User: The target is the biotin-requiring enzyme from Peptoniphilus, possibly one domain of it.

Target sequence: MKSPLPGRIEEIRFKNGERVEEGSVVLILESMKMSIPLSAEKSGRIRYFVEDQEAVLRGEKLFIIEA

Starting antibody Fv, numbered sequentially along each chain: VH: QVQLPESGPRLVKPSETLSLTCSVSGESITAGNYTYTWIRQHPGKGLEWIGNINYNGAVAYSPSLKTRLTISIDTSKNQFYLRLNSATAADTAVYYCARYGDVFFLTGGDDSDLQVWGQGTTVTVSS VL: DIVMTQSPLSLPVTPGEPASISCRSSQSLLDYFGNNNLDWYLQKPGQSPQLLIYLASNRLSGVPDRFSGSGSGTYFTLKISRVEAEDVGVYYCMQDDELPFTFGQGTKVEIK

In silico complex, binder last:
């Protein structure tokens, strides 16, 4: 998933390689003082490309879900 | 009104560093959740995105320029900068700075996407 | 990188007639919110580019209603219902879905 907005990573909810289910909130993005939950679009093992509290740009790769 | 005048040398010798300044006037560079953008246009050619910088320091570069490119911001001077090392004739272009506004936070669309552009500054790289 | 392909690259038009420009992306431009992250810009001769359409179909305030954008996913169209002399210039699509942001090659619209 790429970031839909510029902001800051408020919370990373899983560890790399951990299994997540479709619909689970896996990352909280803070943008313009709003907390935006980003959910897994499918079930699988998550891998993050960003760290907690990291500043991010729109269109920046955040995570992928692997089978 | 928000304006983004570009400034810097108009002639750069090959192998030297191309350095440009975008001065943001009419608004504080930290006033919104805007991203600031460099775009260039080669003579007779199309538009090429160079890079983005957010007021909080997050930066992204065009992959083709990444090894030579630095974009930086000085919020106290209300300016952001382009530095392109090891210039060649292929870097001859009109350089634009622009402000990217995300539609999610906007009302009406007056600040959308790349609505605000500088007038452009021509940089020639030649012996 | 997302490749943006415009067609046609040159479009001579007669005033008062319609014009249509297409833009195709190498991958879907739909984002997490369900928006199509596709812009249309016009660069008039000797000027900076100006935004016409954002999110594939939204006209910027002050853009005449003869301009309309449509499409979804990977295929997008800009239409001018009746071309006027002031509409000449180079039209660019741009995707702002994924870094690096990328432009189409441009479509030069000119009065024949």
């Amino acid at each position: 998933m790429k970031s839909p907005l510029p902001g800051r990573i408020e919370e990373i909810r899983f560890k790399n390689g951990e299994r997540v289910e479709e619909g689970s909130v896996v990352l909280i993005l803070e943008s313009m003082k709003m907390s935006i939950p980003l959910s897994a679009e499918k079930s699988g093992r998550i891998r993050y490309f960003v760290e907690d509290q990291e500043a991010v740009l729109r269109g920046e790769k955040l995570f992928i879900i692997e089978a | 009104q928000v304006q983004l005048p570009e400034s810097g040398p108009r002639l750069v010798k090959p192998s030297e560093t191309l350095s440009l300044t975008c001065s943001v006037s009419g608004e504080s560079i930290t006033a919104g959740n805007y991203t600031y953008t460099w775009i260039r246009q080669h003579p007779g050619k199309g538009l090429e995105w160079i890079g983005n910088i957010n007021y909080n320091g997050a930066v992204a570069y065009s992959p083709s320029l990444k090894t030579r490119l630095t974009i930086s911001i000085d919020t106290s001077k209300n300016q952001f900068y382009l530095r392109l090392n090891s210039a060649t004739a292929a870097d001859t272009a009109v350089y634009y700075c622009a402000r990217y506004g995300d539609v999610f936070f906007l009302t009406g669309g007056d600040d959308s996407d790349l609505q605000v552009w500088g007038q452009g500054t021509t940089v020639t790289v030649s012996s | 990188d997302i490749v943006m392909t415009q067609s046609p690259l040159s479009l001579p038009v007669t005033p008062g007639e319609p014009a249509s420009i297409s833009c195709r992306s190498s991958q879907s431009l739909l984002d997490y919110f369900g928006n199509n992250n596709l812009d249309w810009y016009l660069q008039k001769p000797g000027q900076s580019p100006q935004l016409l359409i954002y999110l594939a179909s939204n006209r910027l305030s002050g853009v005449p209603d003869r301009f309309s954008g449509s499409g979804s996913g990977t295929y997008f169209t800009l239409k001018i219902s009746r071309v006027e002399a002031e509409d000449v210039g180079v039209y660019y699509c741009m995707q702002d879905d994924e870094l690096p942001f990328t432009f189409g090659q441009g479509t030069k619209v000119e009065i024949k």

Reply: Every structure and effect described here is a computed prediction, with no binding measurement behind it.

User: What happens with valine in place of light-chain Phe33, which rests against the target's Pro4 and Leu5?

Reply: Predicted affinity falls sharply, and the antibody cannot be placed reliably on the target. Valine is probably too short to cover the nonpolar patch that the ring reaches. The starting antibody remains the parent, the design on which further replacements are made.

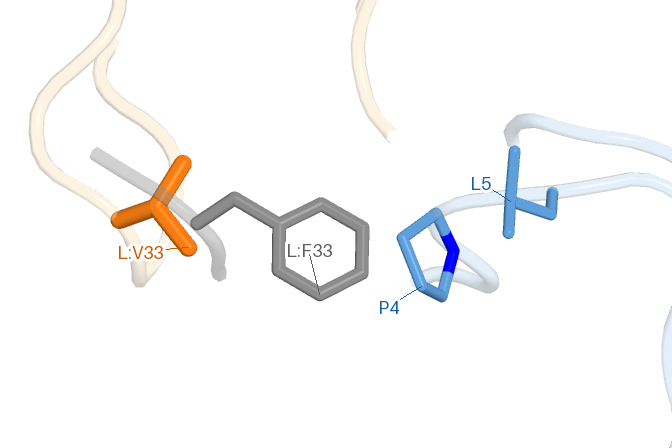
Valine (orange) in place of light-chain Phe33 (gray), with the target's Pro4 and Leu5 in blue. Dashes in these pictures mark polar contacts in a single prediction; the discussion ignores those that don't recur across predictions.

User: How about phenylalanine in place of heavy-chain Asn54, together with isoleucine in place of light-chain Tyr32?

Reply: The asparagine touches target Leu57, while the tyrosine lies against target Met1, Pro4 and Leu38 and hydrogen-bonds to the backbone of Pro37 and Ser39. The predicted effect is strongly negative, with no dependable binding arrangement. Isoleucine cannot supply the tyrosine's hydrogen bonds, a plausible cause, but this design alone cannot separate the replacements.

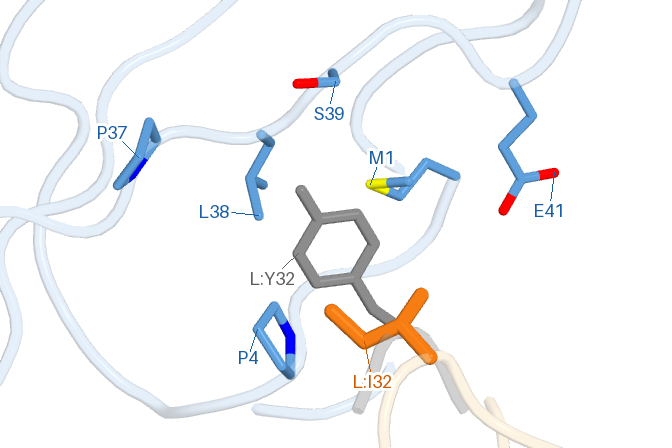
Isoleucine in place of light-chain Tyr32, near target Met1, Pro4, Pro37, Leu38 and Ser39.

User: And leucine in place of light-chain Asp31, which only grazes target Arg58?

Reply: It is predicted to be very harmful, and the antibody's position becomes uncertain. So slight a contact does not explain the loss, though the aspartate may shape its loop or provide useful negative charge near the arginine.

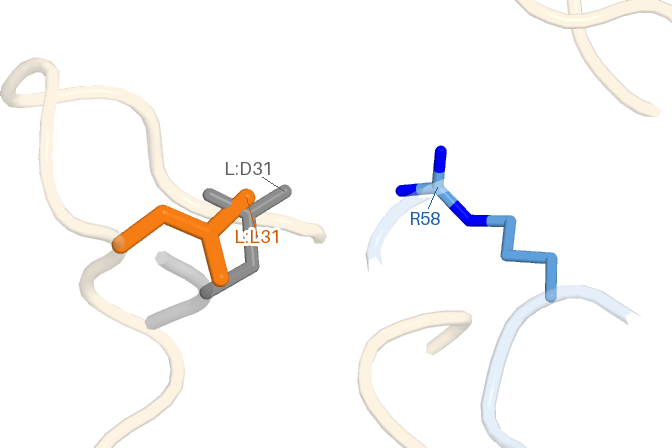
Leucine in place of light-chain Asp31, beside target Arg58.

User: What does glutamate do in place of heavy-chain Phe104, which contacts target Leu5 and Met34?

Reply: Predicted affinity is about unchanged, and the parent is kept. The glutamate finds no lasting partner, and heavy-chain Phe105 loses touch with target Leu5 and Ser31. The ring at position 104 therefore seems to contribute little, despite its hydrophobic neighbours.

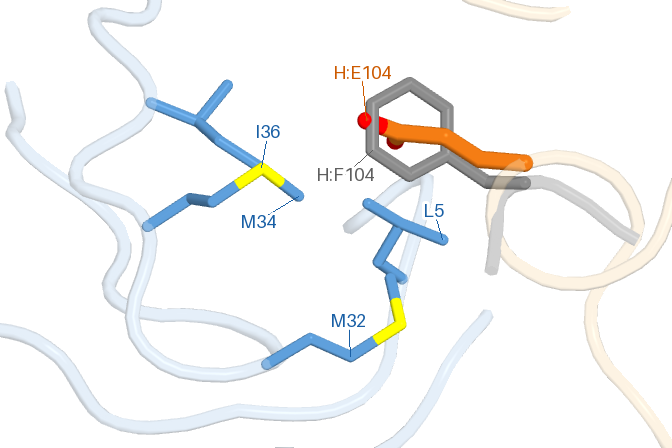
Glutamate in place of heavy-chain Phe104, with target Leu5, Met32, Met34 and Ile36.

User: What about alanine in place of heavy-chain Asn33, which leans on target Met32?

Reply: This is predicted to be harmless, but it brings no gain and is not carried forward. Alanine still reaches the methionine, suggesting that this contact does not need the amide.

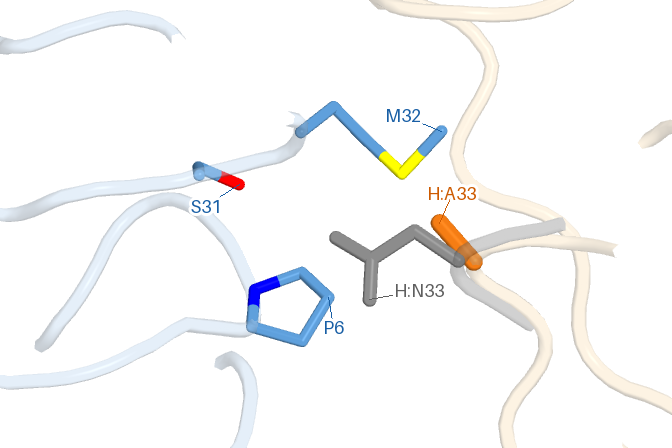
Alanine in place of heavy-chain Asn33, near target Pro6, Ser31 and Met32.

User: Suppose the heavy chain has leucine in place of Ala58 and tryptophan in place of Asp102?

Reply: The alanine sits against target Ala55 and Leu57, and the aspartate touches target Leu5 and Pro6 while forming a salt bridge with Arg58. Predicted affinity falls, and no trustworthy complex emerges. Tryptophan cannot pair with the arginine's charge as aspartate does, and either larger side chain could crowd the interface, so the blame cannot be assigned.

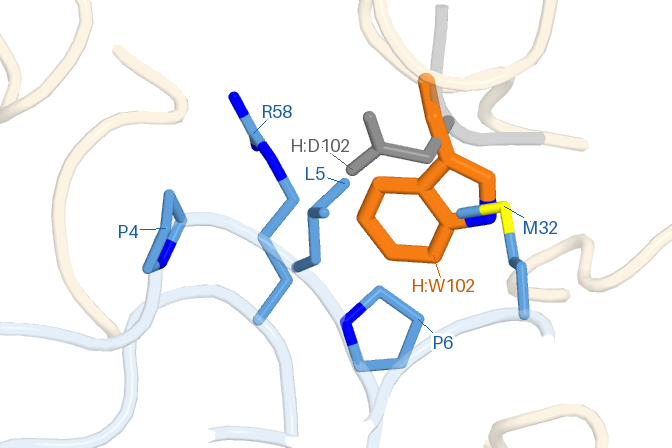
Tryptophan in place of heavy-chain Asp102, with target Leu5, Pro6 and Arg58.

User: How does isoleucine fare in place of light-chain Phe33, the ring on target Pro4 and Leu5?

Reply: The predicted effect is negative, and the binding geometry is unresolved. Since valine also loses, hydrophobicity alone appears insufficient here. The patch probably suits a broad, flat ring better than a side chain that branches close to the backbone.

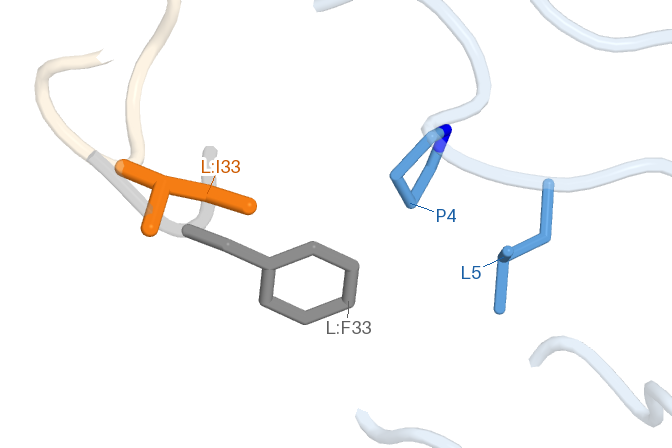
Isoleucine in place of light-chain Phe33, beside target Pro4 and Leu5.

User: What if the only replacement is phenylalanine in place of heavy-chain Asn54, next to target Leu57?

Reply: Predicted affinity holds roughly level, so the parent stays. The ring meets target Pro6 instead, as does heavy-chain Asn33, and light-chain Glu98 gains a salt bridge to target Lys2. Light-chain Tyr32 picks up target Glu41 but loses Pro4 and its hydrogen bond to Pro37, so gains and losses may cancel. This points to isoleucine at light-chain 32 as the likely problem in the earlier pair.

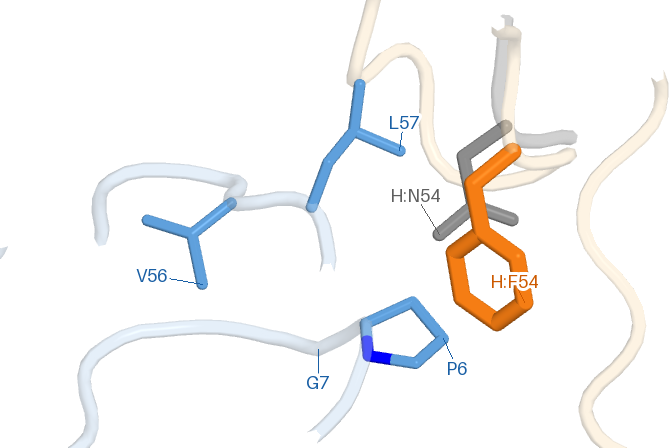
Phenylalanine in place of heavy-chain Asn54, with target Pro6, Gly7, Val56 and Leu57.

User: What comes of threonine in place of heavy-chain Asp102, plus arginine in place of light-chain Tyr32?

Reply: In the parent, the aspartate pairs with target Arg58, and the tyrosine spans target Met1, Pro4 and Pro37 through Ser39. The combination is predicted to be harmful. Threonine keeps only target Leu5, and heavy-chain Tyr100 lets go of target Arg58, although light-chain Asp96 gains a salt bridge to it. The new arginine retains target Met1 and Ser39 and pairs with Glu41, but misses Pro4, Pro37 and Leu38. The new charge pairs apparently fail to cover the losses, and either replacement could be responsible.

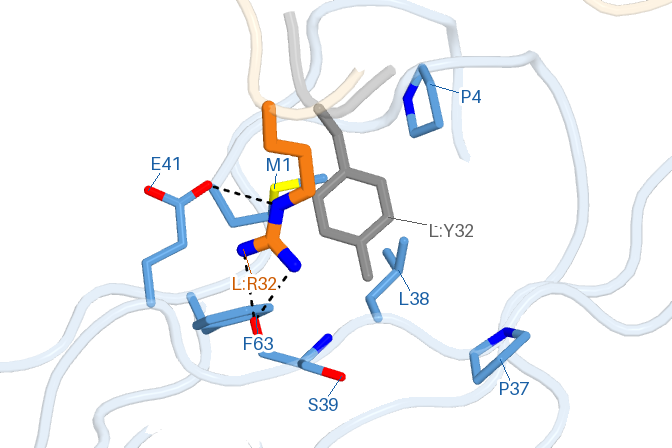
Arginine in place of light-chain Tyr32, near target Met1, Pro4, Ser39 and Glu41.

User: And tyrosine in place of light-chain Asp96, whose backbone hydrogen-bonds to target Arg58?

Reply: Predicted affinity rises sharply, and this design becomes the parent. The backbone bond survives, and both the tyrosine and light-chain Phe101 now press against the arginine, while heavy-chain Tyr100 releases it. Heavy-chain Asn33 also gains target Pro6, and heavy-chain Phe104 gains target Ile36. Arginine has a flat head and a hydrocarbon stem as well as a charge, and enclosing those surfaces probably accounts for the gain.

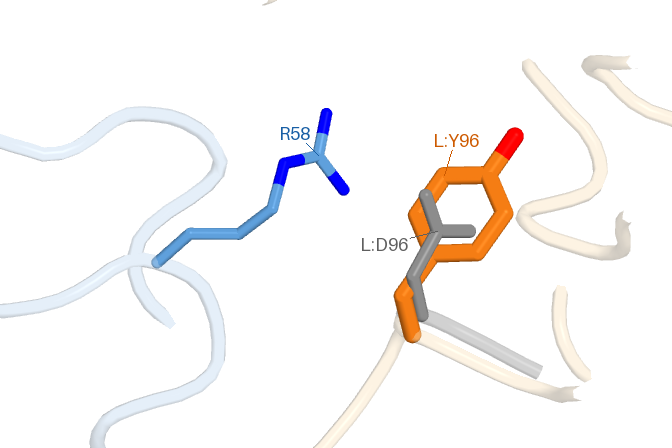
Tyrosine in place of light-chain Asp96, beside target Arg58.

User: What is the effect of aspartate in place of heavy-chain Asn33?

Reply: In this parent, the asparagine touches target Pro6 and Met32 and hydrogen-bonds to Ser31 and the backbone of Pro6. The replacement is predicted to be helpful and is carried forward. Aspartate nestles against target Pro6, Ser31 and Met32, with a hydrogen bond to the Met32 backbone. A short hydrogen-bond acceptor may fit this loop especially well, and nearby target Lys33 could favor its charge, though no salt bridge appears.

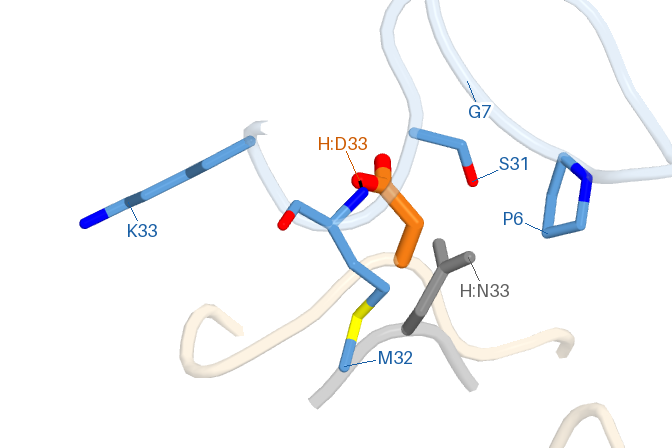
Aspartate in place of heavy-chain Asn33, with target Pro6, Ser31, Met32 and Lys33.

User: On the light chain, what about aspartate in place of Asn37 and leucine in place of Tyr96?

Reply: Both old residues meet target Arg58, the asparagine through a hydrogen bond and the tyrosine through packing and a backbone bond. The predicted effect is positive, and both replacements enter the parent. Aspartate makes a salt bridge to the arginine and leucine preserves the tyrosine's contacts, while heavy-chain Asn54 loses a hydrogen bond to the backbone of target Val56. The added charge pair is a plausible reason, but neither replacement is seen alone.

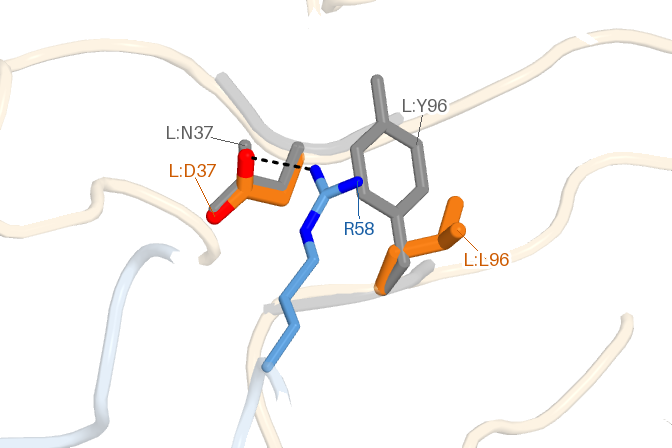
Leucine in place of light-chain Tyr96 and aspartate in place of light-chain Asn37, around target Arg58.

User: How about glutamine in place of heavy-chain Asp33, which touches target Pro6 and Met32 and bonds to the latter's backbone?

Reply: Predicted affinity falls, so aspartate stays. Glutamine keeps the interactions with target Met32 but loses Pro6. Elsewhere, heavy-chain Asn52 parts from target Leu57 and light-chain Phe33 from target Ile36, although heavy-chain Asn54 regains its bond to target Val56. The longer, neutral side chain may shift how the antibody sits.

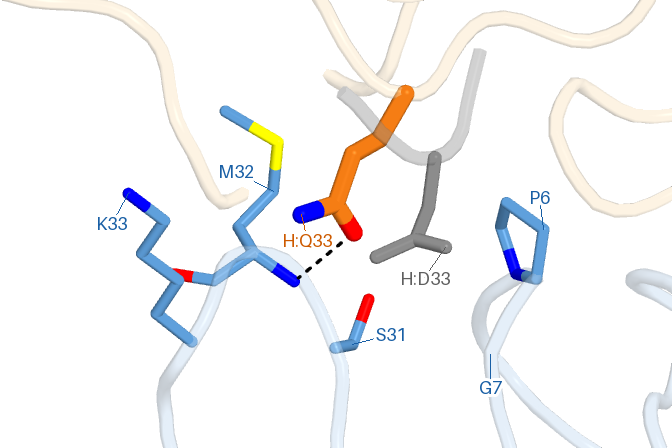
Glutamine in place of heavy-chain Asp33, near target Pro6, Ser31 and Met32.

User: What does arginine in place of light-chain Tyr32 do by itself?

Reply: The tyrosine still covers target Met1, Pro4 and Leu38 and bonds to the backbone of Pro37 and Ser39. Replacing it is predicted to be very harmful. Arginine again forms a salt bridge with target Glu41 but gives up Leu38 and the Pro37 bond. Light-chain Phe33 and Leu96 also lose their packing against target Ile36 and Arg58, respectively. A surface charge pair seems a poor trade for a ring that both packs and presents a hydroxyl.

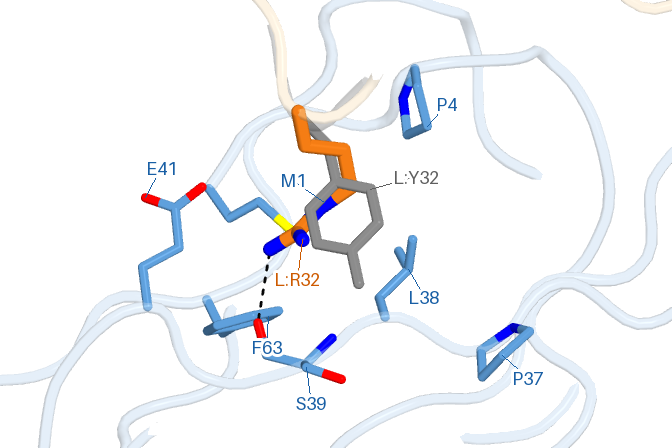
Arginine in place of light-chain Tyr32, with target Met1, Pro4, Pro37, Leu38, Ser39 and Glu41.

User: And phenylalanine in place of heavy-chain Ala58, with isoleucine in place of heavy-chain Phe105?

Reply: Here the alanine fits against target Ala55, Val56 and Leu57, and the existing phenylalanine against target Leu5, Ser31, Met32 and Met34. The predicted effect is strongly negative. The new ring reaches only target Ala55, isoleucine makes no consistent contact, and heavy-chain Asn52 and light-chain Leu99 both lose target Leu57. Too much bulk at one site and too little reach at the other could each contribute.

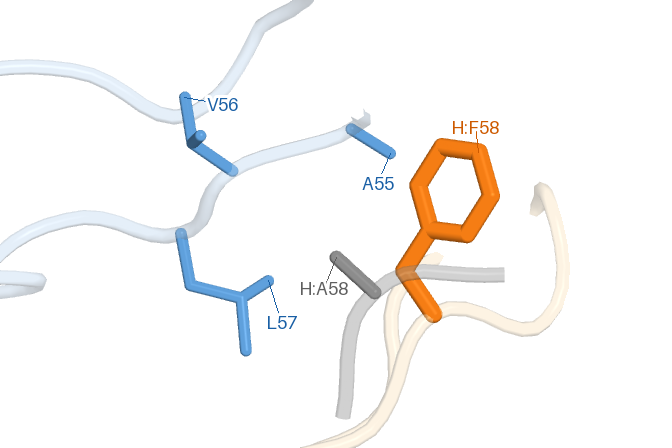
Phenylalanine in place of heavy-chain Ala58, beside target Ala55, Val56 and Leu57.

User: What happens with isoleucine in place of light-chain Phe101, which lies against target Arg58?

Reply: This design is predicted to be harmful to binding. Isoleucine does not stay in contact with the target, and light-chain Phe33 loses target Ile36. The ring probably forms a wall of the arginine's pocket that the smaller side chain cannot supply.

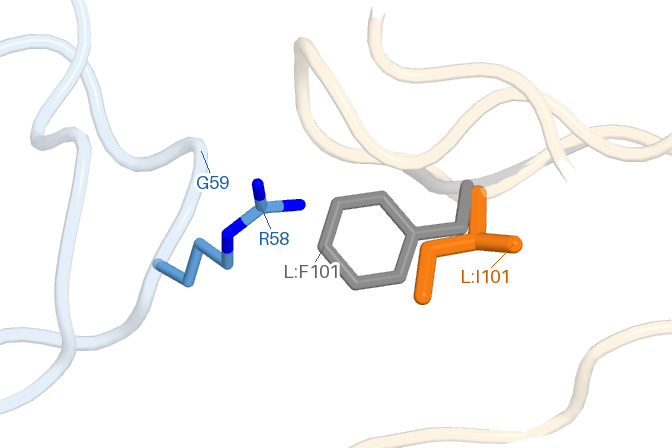
Isoleucine in place of light-chain Phe101, near target Arg58 and Gly59.

User: How does leucine fare in place of heavy-chain Asn52, which touches target Leu57?

Reply: Predicted affinity falls steeply, and the parent stands. Leucine keeps that contact, but heavy-chain Asp33 loses target Pro6 and its bond to Met32, and heavy-chain Ala58 loses target Ala55. The asparagine may help position neighbouring loops, a role that a greasier side chain would not necessarily fill.

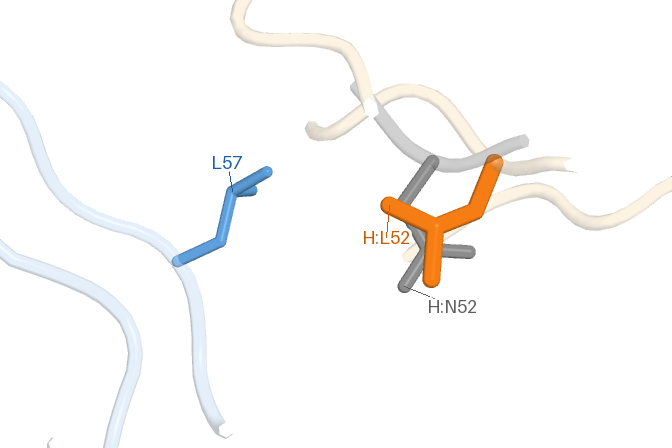
Leucine in place of heavy-chain Asn52, beside target Leu57.

User: Which design is best overall?

Reply: It has aspartate in place of heavy-chain Asn33, aspartate in place of light-chain Asn37 and leucine in place of light-chain Asp96. Its predicted affinity is far above that of the start, and its interface is modelled with confidence.

Its sequence is: VH: QVQLPESGPRLVKPSETLSLTCSVSGESITAGDYTYTWIRQHPGKGLEWIGNINYNGAVAYSPSLKTRLTISIDTSKNQFYLRLNSATAADTAVYYCARYGDVFFLTGGDDSDLQVWGQGTTVTVSS VL: DIVMTQSPLSLPVTPGEPASISCRSSQSLLDYFGNNDLDWYLQKPGQSPQLLIYLASNRLSGVPDRFSGSGSGTYFTLKISRVEAEDVGVYYCMQLDELPFTFGQGTKVEIK

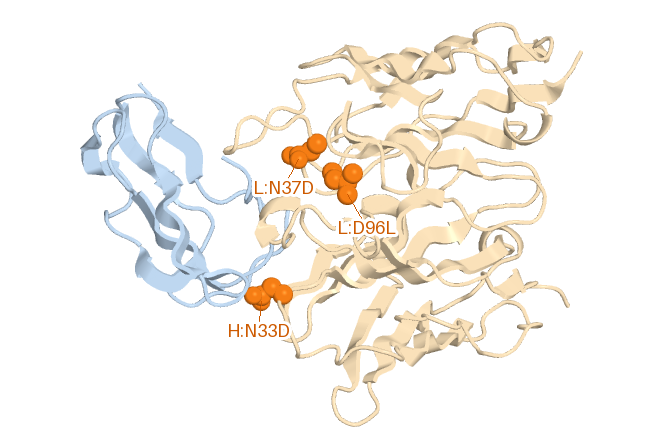
The whole final complex, with the target pale blue, the antibody pale orange and the side chains that differ from the start as orange spheres.

User: What does this target want from a binder?

Reply: The predictions favor surrounding target Arg58 with both negative charge and nonpolar surface. Heavy-chain Asp102 and light-chain Asp37 supply salt bridges, while light-chain Phe101 and a bulky, uncharged leucine or tyrosine at light-chain 96 supply packing.

They also favor aromatic rings around target Pro4 and Leu5, namely light-chain Phe33 and Tyr32, the latter also bonding to the target's backbone. Aspartate is the best of the residues tried at heavy-chain 33, facing target Met32. Light-chain Asp31 and heavy-chain Asn52 appear worth keeping despite their modest contacts. Heavy-chain Ala58 and Phe105 may be too, though they, like heavy-chain Asp102, are only ever changed alongside another residue. Heavy-chain 54 and 104 tolerate the single replacements tried.

The predictions argue against swapping the light-chain rings at 32, 33 and 101 for branched aliphatic side chains, giving up light-chain Tyr32 for a salt bridge, or putting leucine at light-chain 31 or heavy-chain 52.